Q: The target is TssJ, the type VI secretion system lipoprotein from Mesoterricola silvestris, possibly one domain of it: MRFIWVGLALIGAGSVGVGPLACRKAPAPAPQVGPSYAPHGIQLNLKASRDLNQFDGLPHALLLVVYQLNTTNAFNTLAKDPAGVQTLLKATRFDVSVASVDRVFLQPGDTLQMPLDQAQSGIWFAVAAGYFELAPGGATRLLELPMAVRRSKPGPHRIELLLGRDAIQNAQLLKEE
The starting binder is a 78-residue minibinder: MSVKEAVKEFLEENGIDAKGLKIEEDALPVTFKDNKKGYVIDYEDYLIFFYTDDGTLKVWLLDLKQPKIHEATIDLKK

The predicted pose of the binder on its target:
């Protein structure tokens, strides 16, 4: 097995902490005051329907791009039309407001629970989904993450996404128990 | 077989010239089912998603110009 092809030092080899994936380090400071970085500060629950990303009667895998943002204007501008959504699906820092980006690849019928670090100044949780038959507004969602819960030990923000045939069916921040 | 060789064969089986593929330089992290960690490569008009699991490669080819996804499971021990 060769380690050079993936920079496998990043997956399981020692000395991986400073490799090329350093680009996933903590996001740049935002221009606004926001939440501090919190390891595993988000618990993301994804549920993909069996007819996920249906085209010509067949379900398909779906790319989901997850953004944490300090402001929403640039994201909302891109989310208005299909060309903007394609830009969001490139999973780049499309604007200075982007605090972090994560990529998920889902199959029809998948259920996934994944922890995410809450980025420094990541006030907003946003997603874009790569549906083949995409209508604007059906492929993106935006949620504000509440900052001011002063309980002695705040749990992670629990977010549920239901991913349907041709749109994000539901996106909600679950209440703490 | 290496992961790079397997991905290149997969592309060529799907009619795509893999000479320009640079896995080590271009791969970005992706989360898959069961929190498996793998990668995506943006190559020409395609996205190539892959991860390894116990000596096998799972790979997907998403054509950005057509609503079509190809997939394969490849035994790396052969």
């Amino acid at each position: 097995m060769r380690f050079i092809w993936v920079g496998l030092a990043l997956i399981g080899a020692g000395s991986v902490g400073v490799g090329p994936l350093a680009c996933r380090k903590a996001p740049a400071p935002a221009p606004q005051v926001g939440p501090s970085y919190a390891p595993h500060g988000i618990q993301l629950n994804l549920k993909a329907s069996r007819d996920l990303n249906q085209f010509d009667g067949l379900p398909h895998a779906l790319l989901l791009v997850v953004y944490q943002l300090n402001t929403t204007n640039a994201f909302n501008t891109l989310a208005k039309d299909p060309a903007g959504v394609q830009t969001l699906l490139k999973a780049t820092r499309f604007d200075v407001s982007v605090a972090s980006v994560d990529r998920v690849f889902l199959q029809p019928g998948d259920t996934l629970q994944m922890p995410l670090d809450q980025a420094q100044s990541g006030i907003w949780f946003a997603v874009a989904a790569g549906y083949f038959e995409l209508a604007p507004g059906g492929a993106t969602r935006l949620l504000e993450l509440p900052m001011a819960v002063r309980r002695s030990k705040p749990g992670p923000h629990r977010i549920e996404l239901l991913l349907g045939r041709d749109a994000i069916q539901n996106a909600q921040l679950l209440k703490e128990e | 077989m290496s992961v790079k060789e397997a991905v290149k064969e997969f592309l060529e089986e799907n009619g795509i010239d893999a000479k320009g593929l640079k896995i080590e330089e271009d791969a970005l992290p992706v989360t898959f089912k069961d929190n498996k960690k793998g990668y995506v490569i943006d190559y020409e008009d395609y996205l190539i998603f892959f991860y390894t699991d116990d000596g096998t490669l799972k790979v997907w080819l998403l054509d950005l110009k057509q609503p079509k996804i190809h997939e394969a499971t490849i035994d790396l021990k052969k």
Where on the target does it sit, and how is any of this known?

A: Every structure, contact and effect on binding described here is the output of a prediction model; none of it is a laboratory measurement. In the model, the binder's first strand lies against the target strand holding Arg103, Val104 and Phe105. Binder Thr31 shares backbone-to-backbone hydrogen bonds with target Arg103 and Phe105, while binder Val30, Phe32, Phe49 and Trp60 all pack against Phe105. At another part of the site, binder Leu62, Pro67 and Ile69 sit near the target loop residue Phe132. Target Phe55 and Ala61 lie close by, and target Asp110 to Met114 form a further strand.

Q: Start in the first strand. Thr31 bonds through its backbone to target Arg103 and Phe105, and its side chain packs on target Met114. What does Thr31Met do?

A: It is expected to be a weaker binder, so the starting design remains the running best. Met31 keeps the contacts of Thr31, but the whole pose shifts, and binder Asn35 loses its side-chain hydrogen bond to the backbone of target Gln113. A likely reason is size: methionine is much longer than threonine and may not fit without moving the binder.

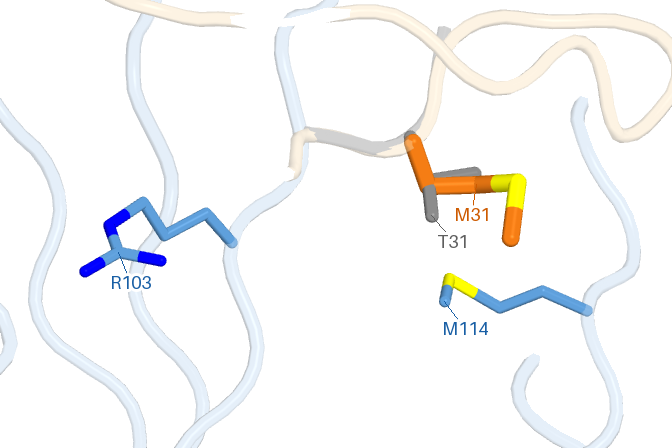
Thr31Met beside target Arg103 and Met114, with the old side chain in gray, the new one in orange and the target's residues in blue. Here and below, any dashes link polar atoms that lie close in one sampled model; the discussion ignores those that don't recur across predictions.

Q: Next, Ile23Leu. Ile23 is in a loop and has no steady contact with the target.

A: The swap is predicted to be neutral, and the running best does not change. Leu23 has no steady contact either. Exchanging two greasy side chains of similar size away from the interface probably gives the target little to notice.

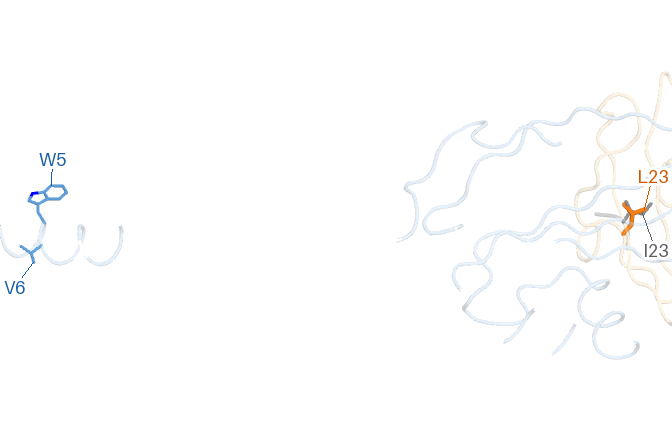
Ile23Leu, drawn with target Trp5 and Val6.

Q: In the last strand, Ile69 packs on target Ala61 and Phe132. What about Ile69Met?

A: By the model, this candidate is more likely to bind, and it becomes the running best. Met69 keeps both contacts and adds target Phe105. The longer, flexible side chain probably reaches further across this greasy surface.

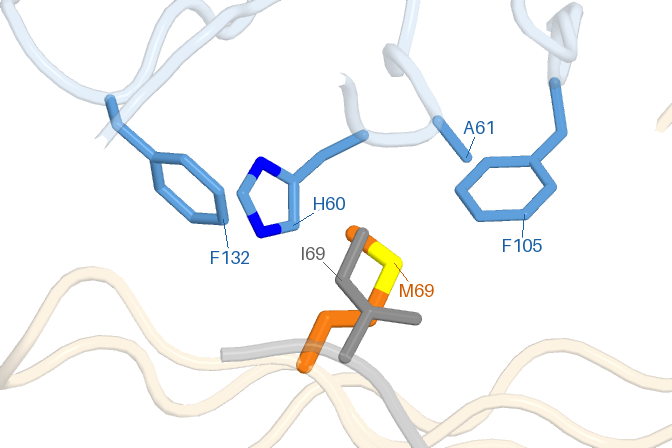
Ile69Met near target His60, Ala61, Phe105 and Phe132.

Q: Keeping Met69, turn to the third strand, where Phe49 packs on target Leu63 and Phe105. The swap is Phe49Met.

A: It is predicted to weaken binding, and the running best stays put. Met49 still packs on Phe105 but no longer on Leu63, and binder Val30 loses its own contact with Phe105. The backbone of binder Leu64 gains a hydrogen bond to target Gln86, which evidently does not make up the difference. Losing the aromatic ring may matter here, though one swap cannot settle that.

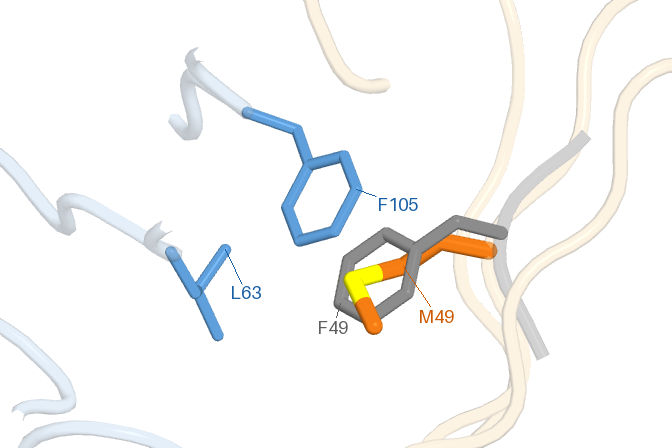
Phe49Met against target Leu63 and Phe105.

Q: Leu62, in the fourth strand, packs on target Phe132. How does Leu62Arg fare?

A: It is computed to be favorable and is carried forward alongside Met69. Arg62 still packs on Phe132, and its side chain now also hydrogen-bonds to the backbone of target Gly130. Arginine plausibly suits this spot because it combines a long carbon chain with a polar, charged end.

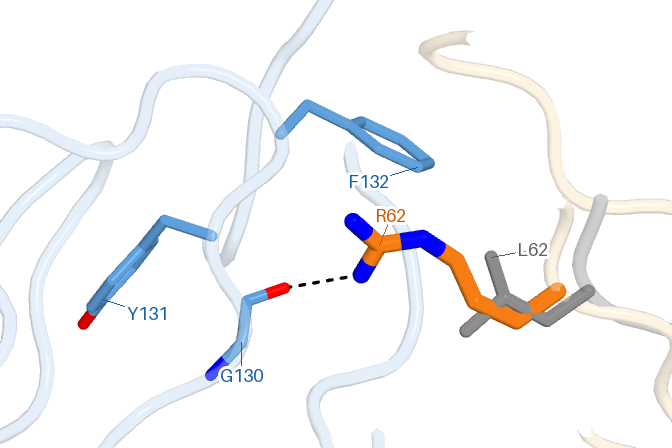
Leu62Arg at the target loop of Gly130, Tyr131 and Phe132.

Q: Back to the first strand: Val30 packs on target Arg103, Val104 and Phe105. What does Val30Ile bring?

A: The model calls it neutral, so valine stays. Ile30 touches the same three residues, while Met69 loses its contact with Phe105. The extra carbon seems to add bulk without a new partner.

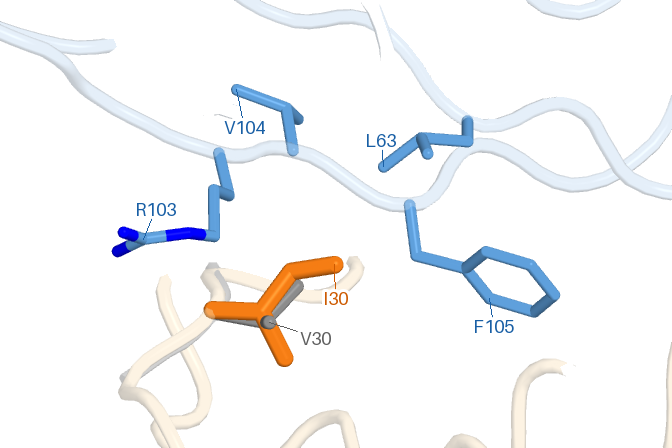
Val30Ile over target Leu63, Arg103, Val104 and Phe105.

Q: Lys33, at the end of that strand, lightly touches target Phe105, Gln107 and Asp110. And Lys33Leu?

A: This swap is predicted to be strongly deleterious, and lysine is kept. Leu33 packs on Asp110, but Met69 loses its contact with Phe132. The natural inference is charge: lysine's positive charge suits the negative Asp110, whereas leucine offers it only a greasy surface.

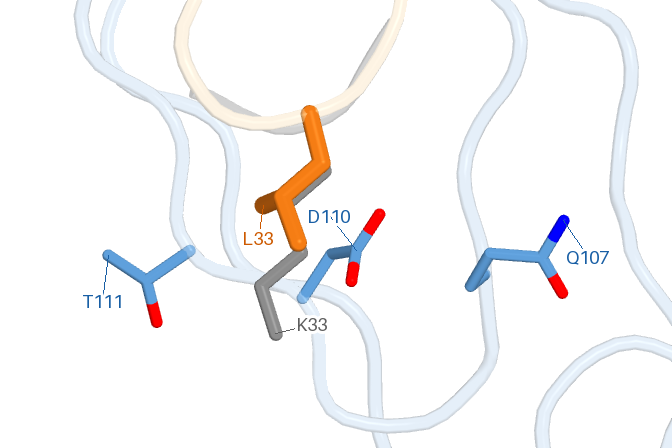
Lys33Leu near target Gln107, Asp110 and Thr111.

Q: Leu28, at the other end of the strand, packs on target Arg103. What happens with Leu28Phe?

A: Little changes: it is expected to bind about as well as the running best, which stands. Phe28 still packs on Arg103, but the neighboring binder Pro29 loses a backbone hydrogen bond to that same arginine. Either greasy side chain can probably rest against the arginine's carbon chain.

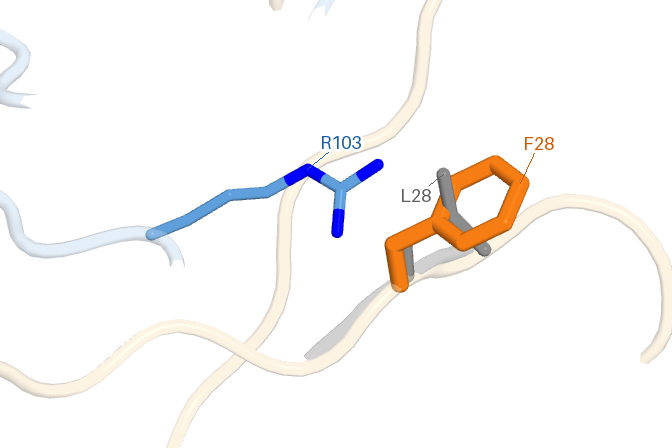
Leu28Phe beside target Arg103.

Q: Tyr51, in the third strand, has no steady contact with the target. The swap is Tyr51Phe.

A: Its predicted effect is neutral, and tyrosine remains. Phe51 makes no steady contact either. The swap removes only a hydroxyl group, which does not appear to be doing anything for the target.

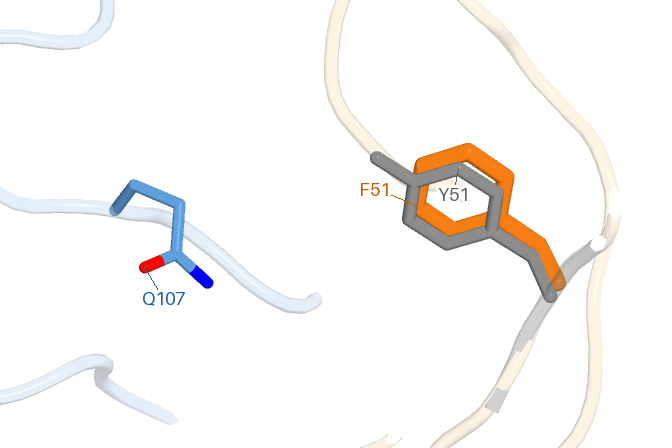
Tyr51Phe, drawn with target Gln107.

Q: Lys68, next to Met69, only grazes target Phe132. Does Lys68Val matter?

A: Not noticeably: the candidate is computed to be on a par with the running best, which keeps its lysine. Val68 grazes Phe132 just as lightly. With so slight a contact, the identity of the side chain probably counts for little.

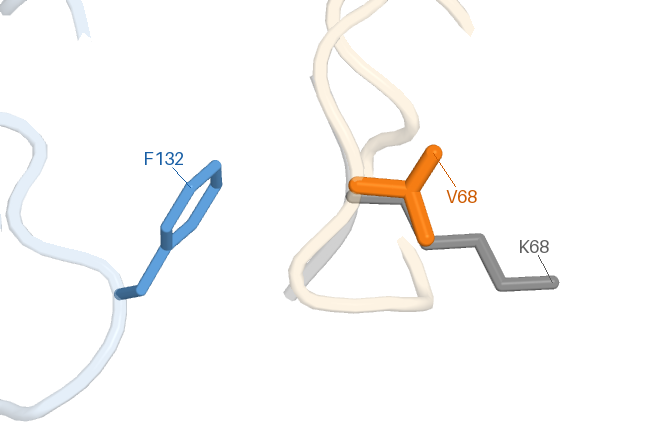
Lys68Val near target Phe132.

Q: Return to Thr31, with its backbone bonds to target Arg103 and Phe105 and its packing on Met114. This time the swap is Thr31Ser.

A: This one is less likely to bind, by the model, so threonine stays again. Ser31 keeps the listed contacts, yet Asn35 loses its hydrogen bond to the backbone of Gln113, and Met69 loses Phe105. Serine lacks threonine's methyl group, so it may fill the space too poorly, just as methionine may overfill it.

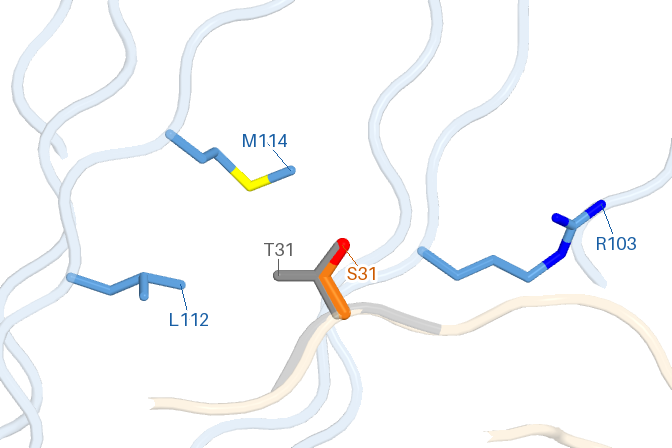
Thr31Ser near target Arg103, Leu112 and Met114.

Q: Phe49 also comes up again, packing on target Leu63 and Phe105. What of Phe49Leu?

A: It is predicted to be neutral, and phenylalanine is retained. Leu49 keeps Phe105 and loses Leu63, as methionine does, and binder Trp60 loses target Gln107. There are gains too: binder Asp42 packs on target Lys90, and the Arg62 side chain bonds to the backbone of target Tyr131. Those may offset the losses. The result also shows that an aromatic ring is not strictly needed at position 49, and the contacts do not fully explain why leucine is tolerated better than methionine.

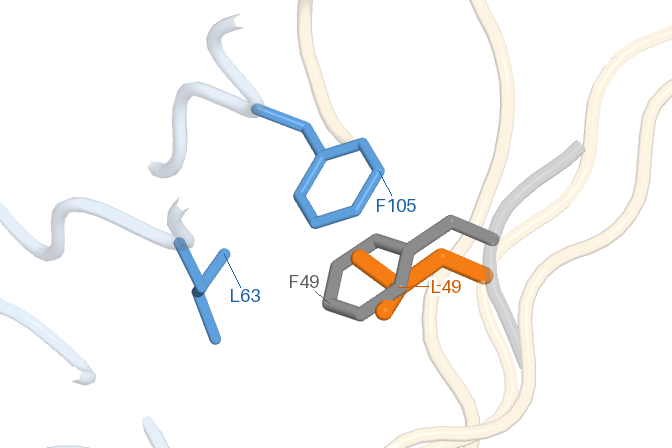
Phe49Leu against target Leu63 and Phe105.

Q: Now the loop before the last strand, where Pro67 packs on target Phe55 and Phe132. The swap is Pro67Tyr.

A: The prediction is a much weaker binder, and proline stays. Tyr67 still packs on both phenylalanines, so the listed contacts don't explain the drop. Perhaps the loop relies on proline's compact, rigid shape.

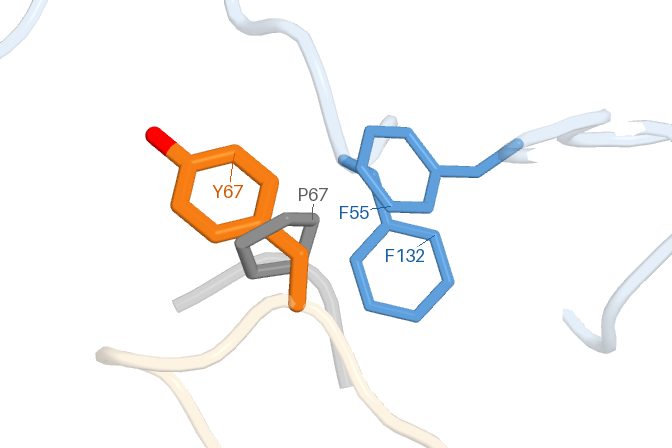
Pro67Tyr between target Phe55 and Phe132.

Q: At the same proline, with the same two partners, what does Pro67Met do?

A: It too is computed to be highly unfavorable, leaving the running best as it is. Met67 keeps Phe132 but loses Phe55. Like tyrosine, methionine is larger and more flexible than proline, which fits the idea that rigidity matters here, without proving it.

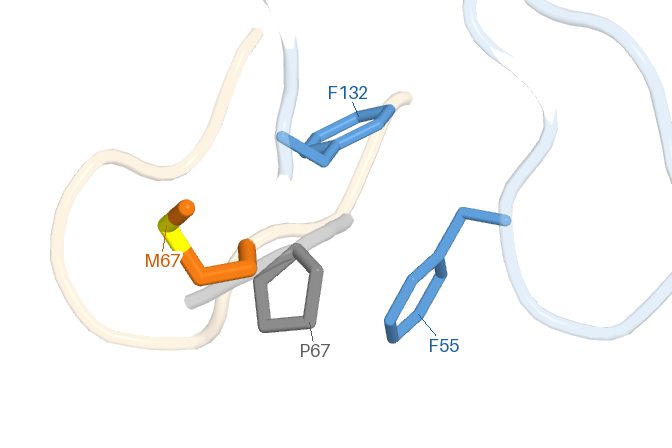
Pro67Met near target Phe55 and Phe132.

Q: Phe32, in the first strand, packs on target Phe105. Consider Phe32Glu.

A: It is predicted to weaken binding severely, and phenylalanine is kept. Glu32 still packs on Phe105, but Asn35 loses its bond to Gln113 and Met69 loses Phe105. Several contacts appear elsewhere: Asp42 with Lys90, Arg62 with the backbone of Tyr131, and the Leu64 backbone with Gln86. They do not rescue the candidate. A negative charge is probably a poor partner for an aromatic ring in a greasy patch.

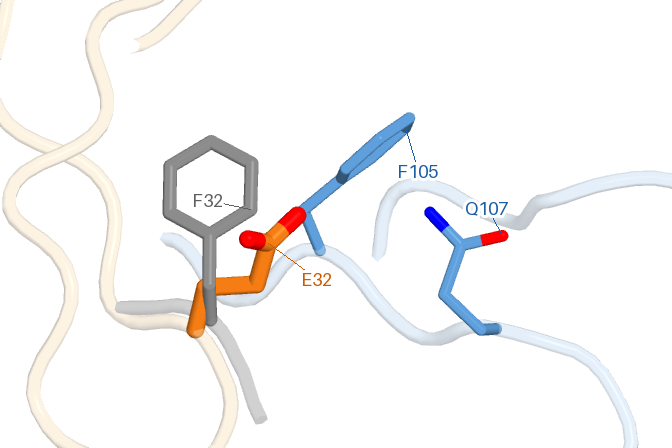
Phe32Glu facing target Phe105 and Gln107.

Q: One more swap at Phe49, which packs on Leu63 and Phe105: Phe49Trp.

A: By the model, this is a far weaker binder, so Phe49 holds its place. Trp49 keeps both partners, and the Leu64 backbone gains a bond to Gln86. However, Trp60 loses Gln107 and Met69 loses Phe105. Tryptophan is aromatic but bulkier, so crowding is a reasonable guess.

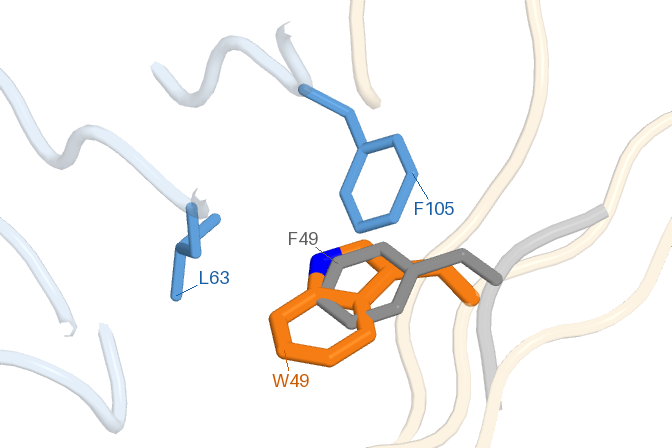
Phe49Trp against target Leu63 and Phe105.

Q: In the second strand, Val40 only brushes target Arg103. What does Val40Met do?

A: It is predicted to strengthen binding, and it joins Met69 and Arg62 in the running best. Met40 packs on target Leu63, Ala91 and Arg103, and nearby Asp42 now packs on Lys90. The likely reason is reach: the longer side chain covers greasy surface that valine leaves open. The Asp42 contact pairs opposite charges, but it also appears with Phe49Leu and Phe32Glu, neither of which is predicted to help, so it is no guarantee by itself.

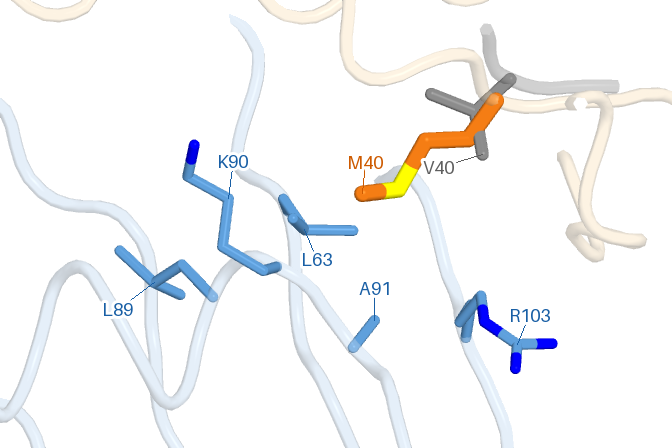
Val40Met near target Leu63, Leu89, Lys90, Ala91 and Arg103.

Q: Lys68 still only grazes target Phe132. What about Lys68Arg?

A: It is predicted to be neutral, and lysine stays. Arg68 touches Phe132 no more firmly. Valine gives the same outcome, so neither the charge nor the length of this side chain seems to matter much.

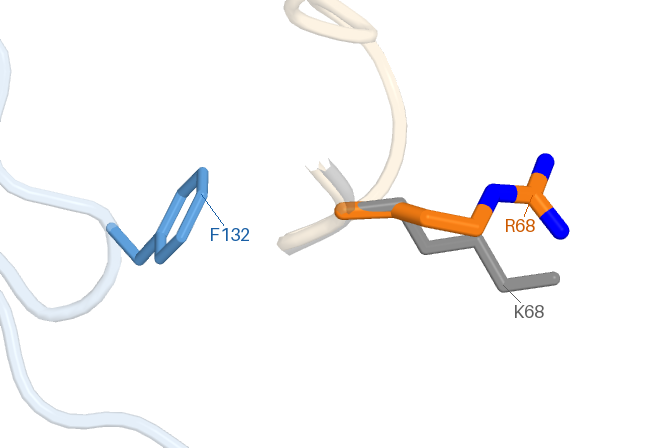
Lys68Arg near target Phe132.

Q: Which design is the overall best, then?

A: It is the starting binder with three swaps, Ile69Met, Leu62Arg and Val40Met: MSVKEAVKEFLEENGIDAKGLKIEEDALPVTFKDNKKGYMIDYEDYLIFFYTDDGTLKVWLRDLKQPKMHEATIDLKK
It is predicted to be a far stronger binder than the start, and the model is confident in its interface. Asp42 forms a salt bridge with target Lys90 there, and the first-strand pairing with Arg103 and Phe105 is intact. Whether it binds in reality is unknown.

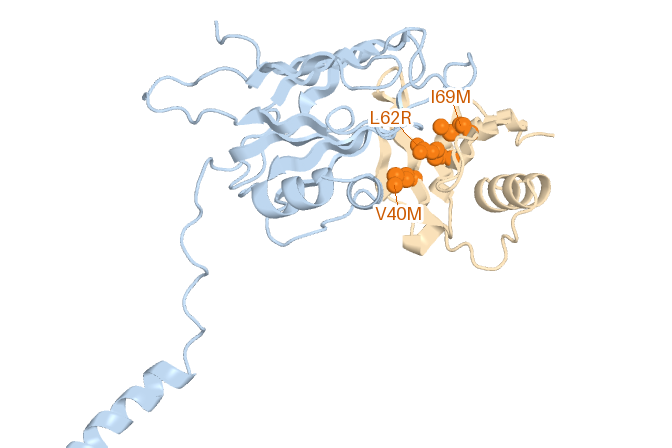
The whole final complex, with the target in pale blue, the binder in pale orange and the side chains that differ from the start as orange spheres.

Q: So what does this target want from a binder?

A: The predictions favor a greasy, well-fitted surface around target Phe105 and Phe132, with polar groups placed where they have a partner. In the first strand, position 31 favors threonine, since both a smaller and a larger side chain are predicted to weaken binding. Position 32 favors an aromatic residue over a negative charge, and position 33 favors lysine near Asp110 over a greasy leucine. Positions 28 and 30 accept another greasy side chain with no predicted gain.

Position 49 takes phenylalanine or leucine, but methionine is predicted to be worse and tryptophan much worse, so greasiness alone is not enough. Position 67 favors proline over both replacements tried, probably for its shape. Long side chains pay off where there is surface to reach: methionine at 40 and 69, and arginine at 62, where it can pack on Phe132 and also bond to the loop backbone.

What to avoid is added bulk in tight places, a negative charge against Phe105, and the loss of lysine's charge near Asp110. Positions 23, 51 and 68, which touch the target barely or not at all, show no predicted benefit from the swaps tried. Keeping a contact is no promise either: Thr31Ser and Pro67Tyr both keep their own contacts and are still predicted to bind less well.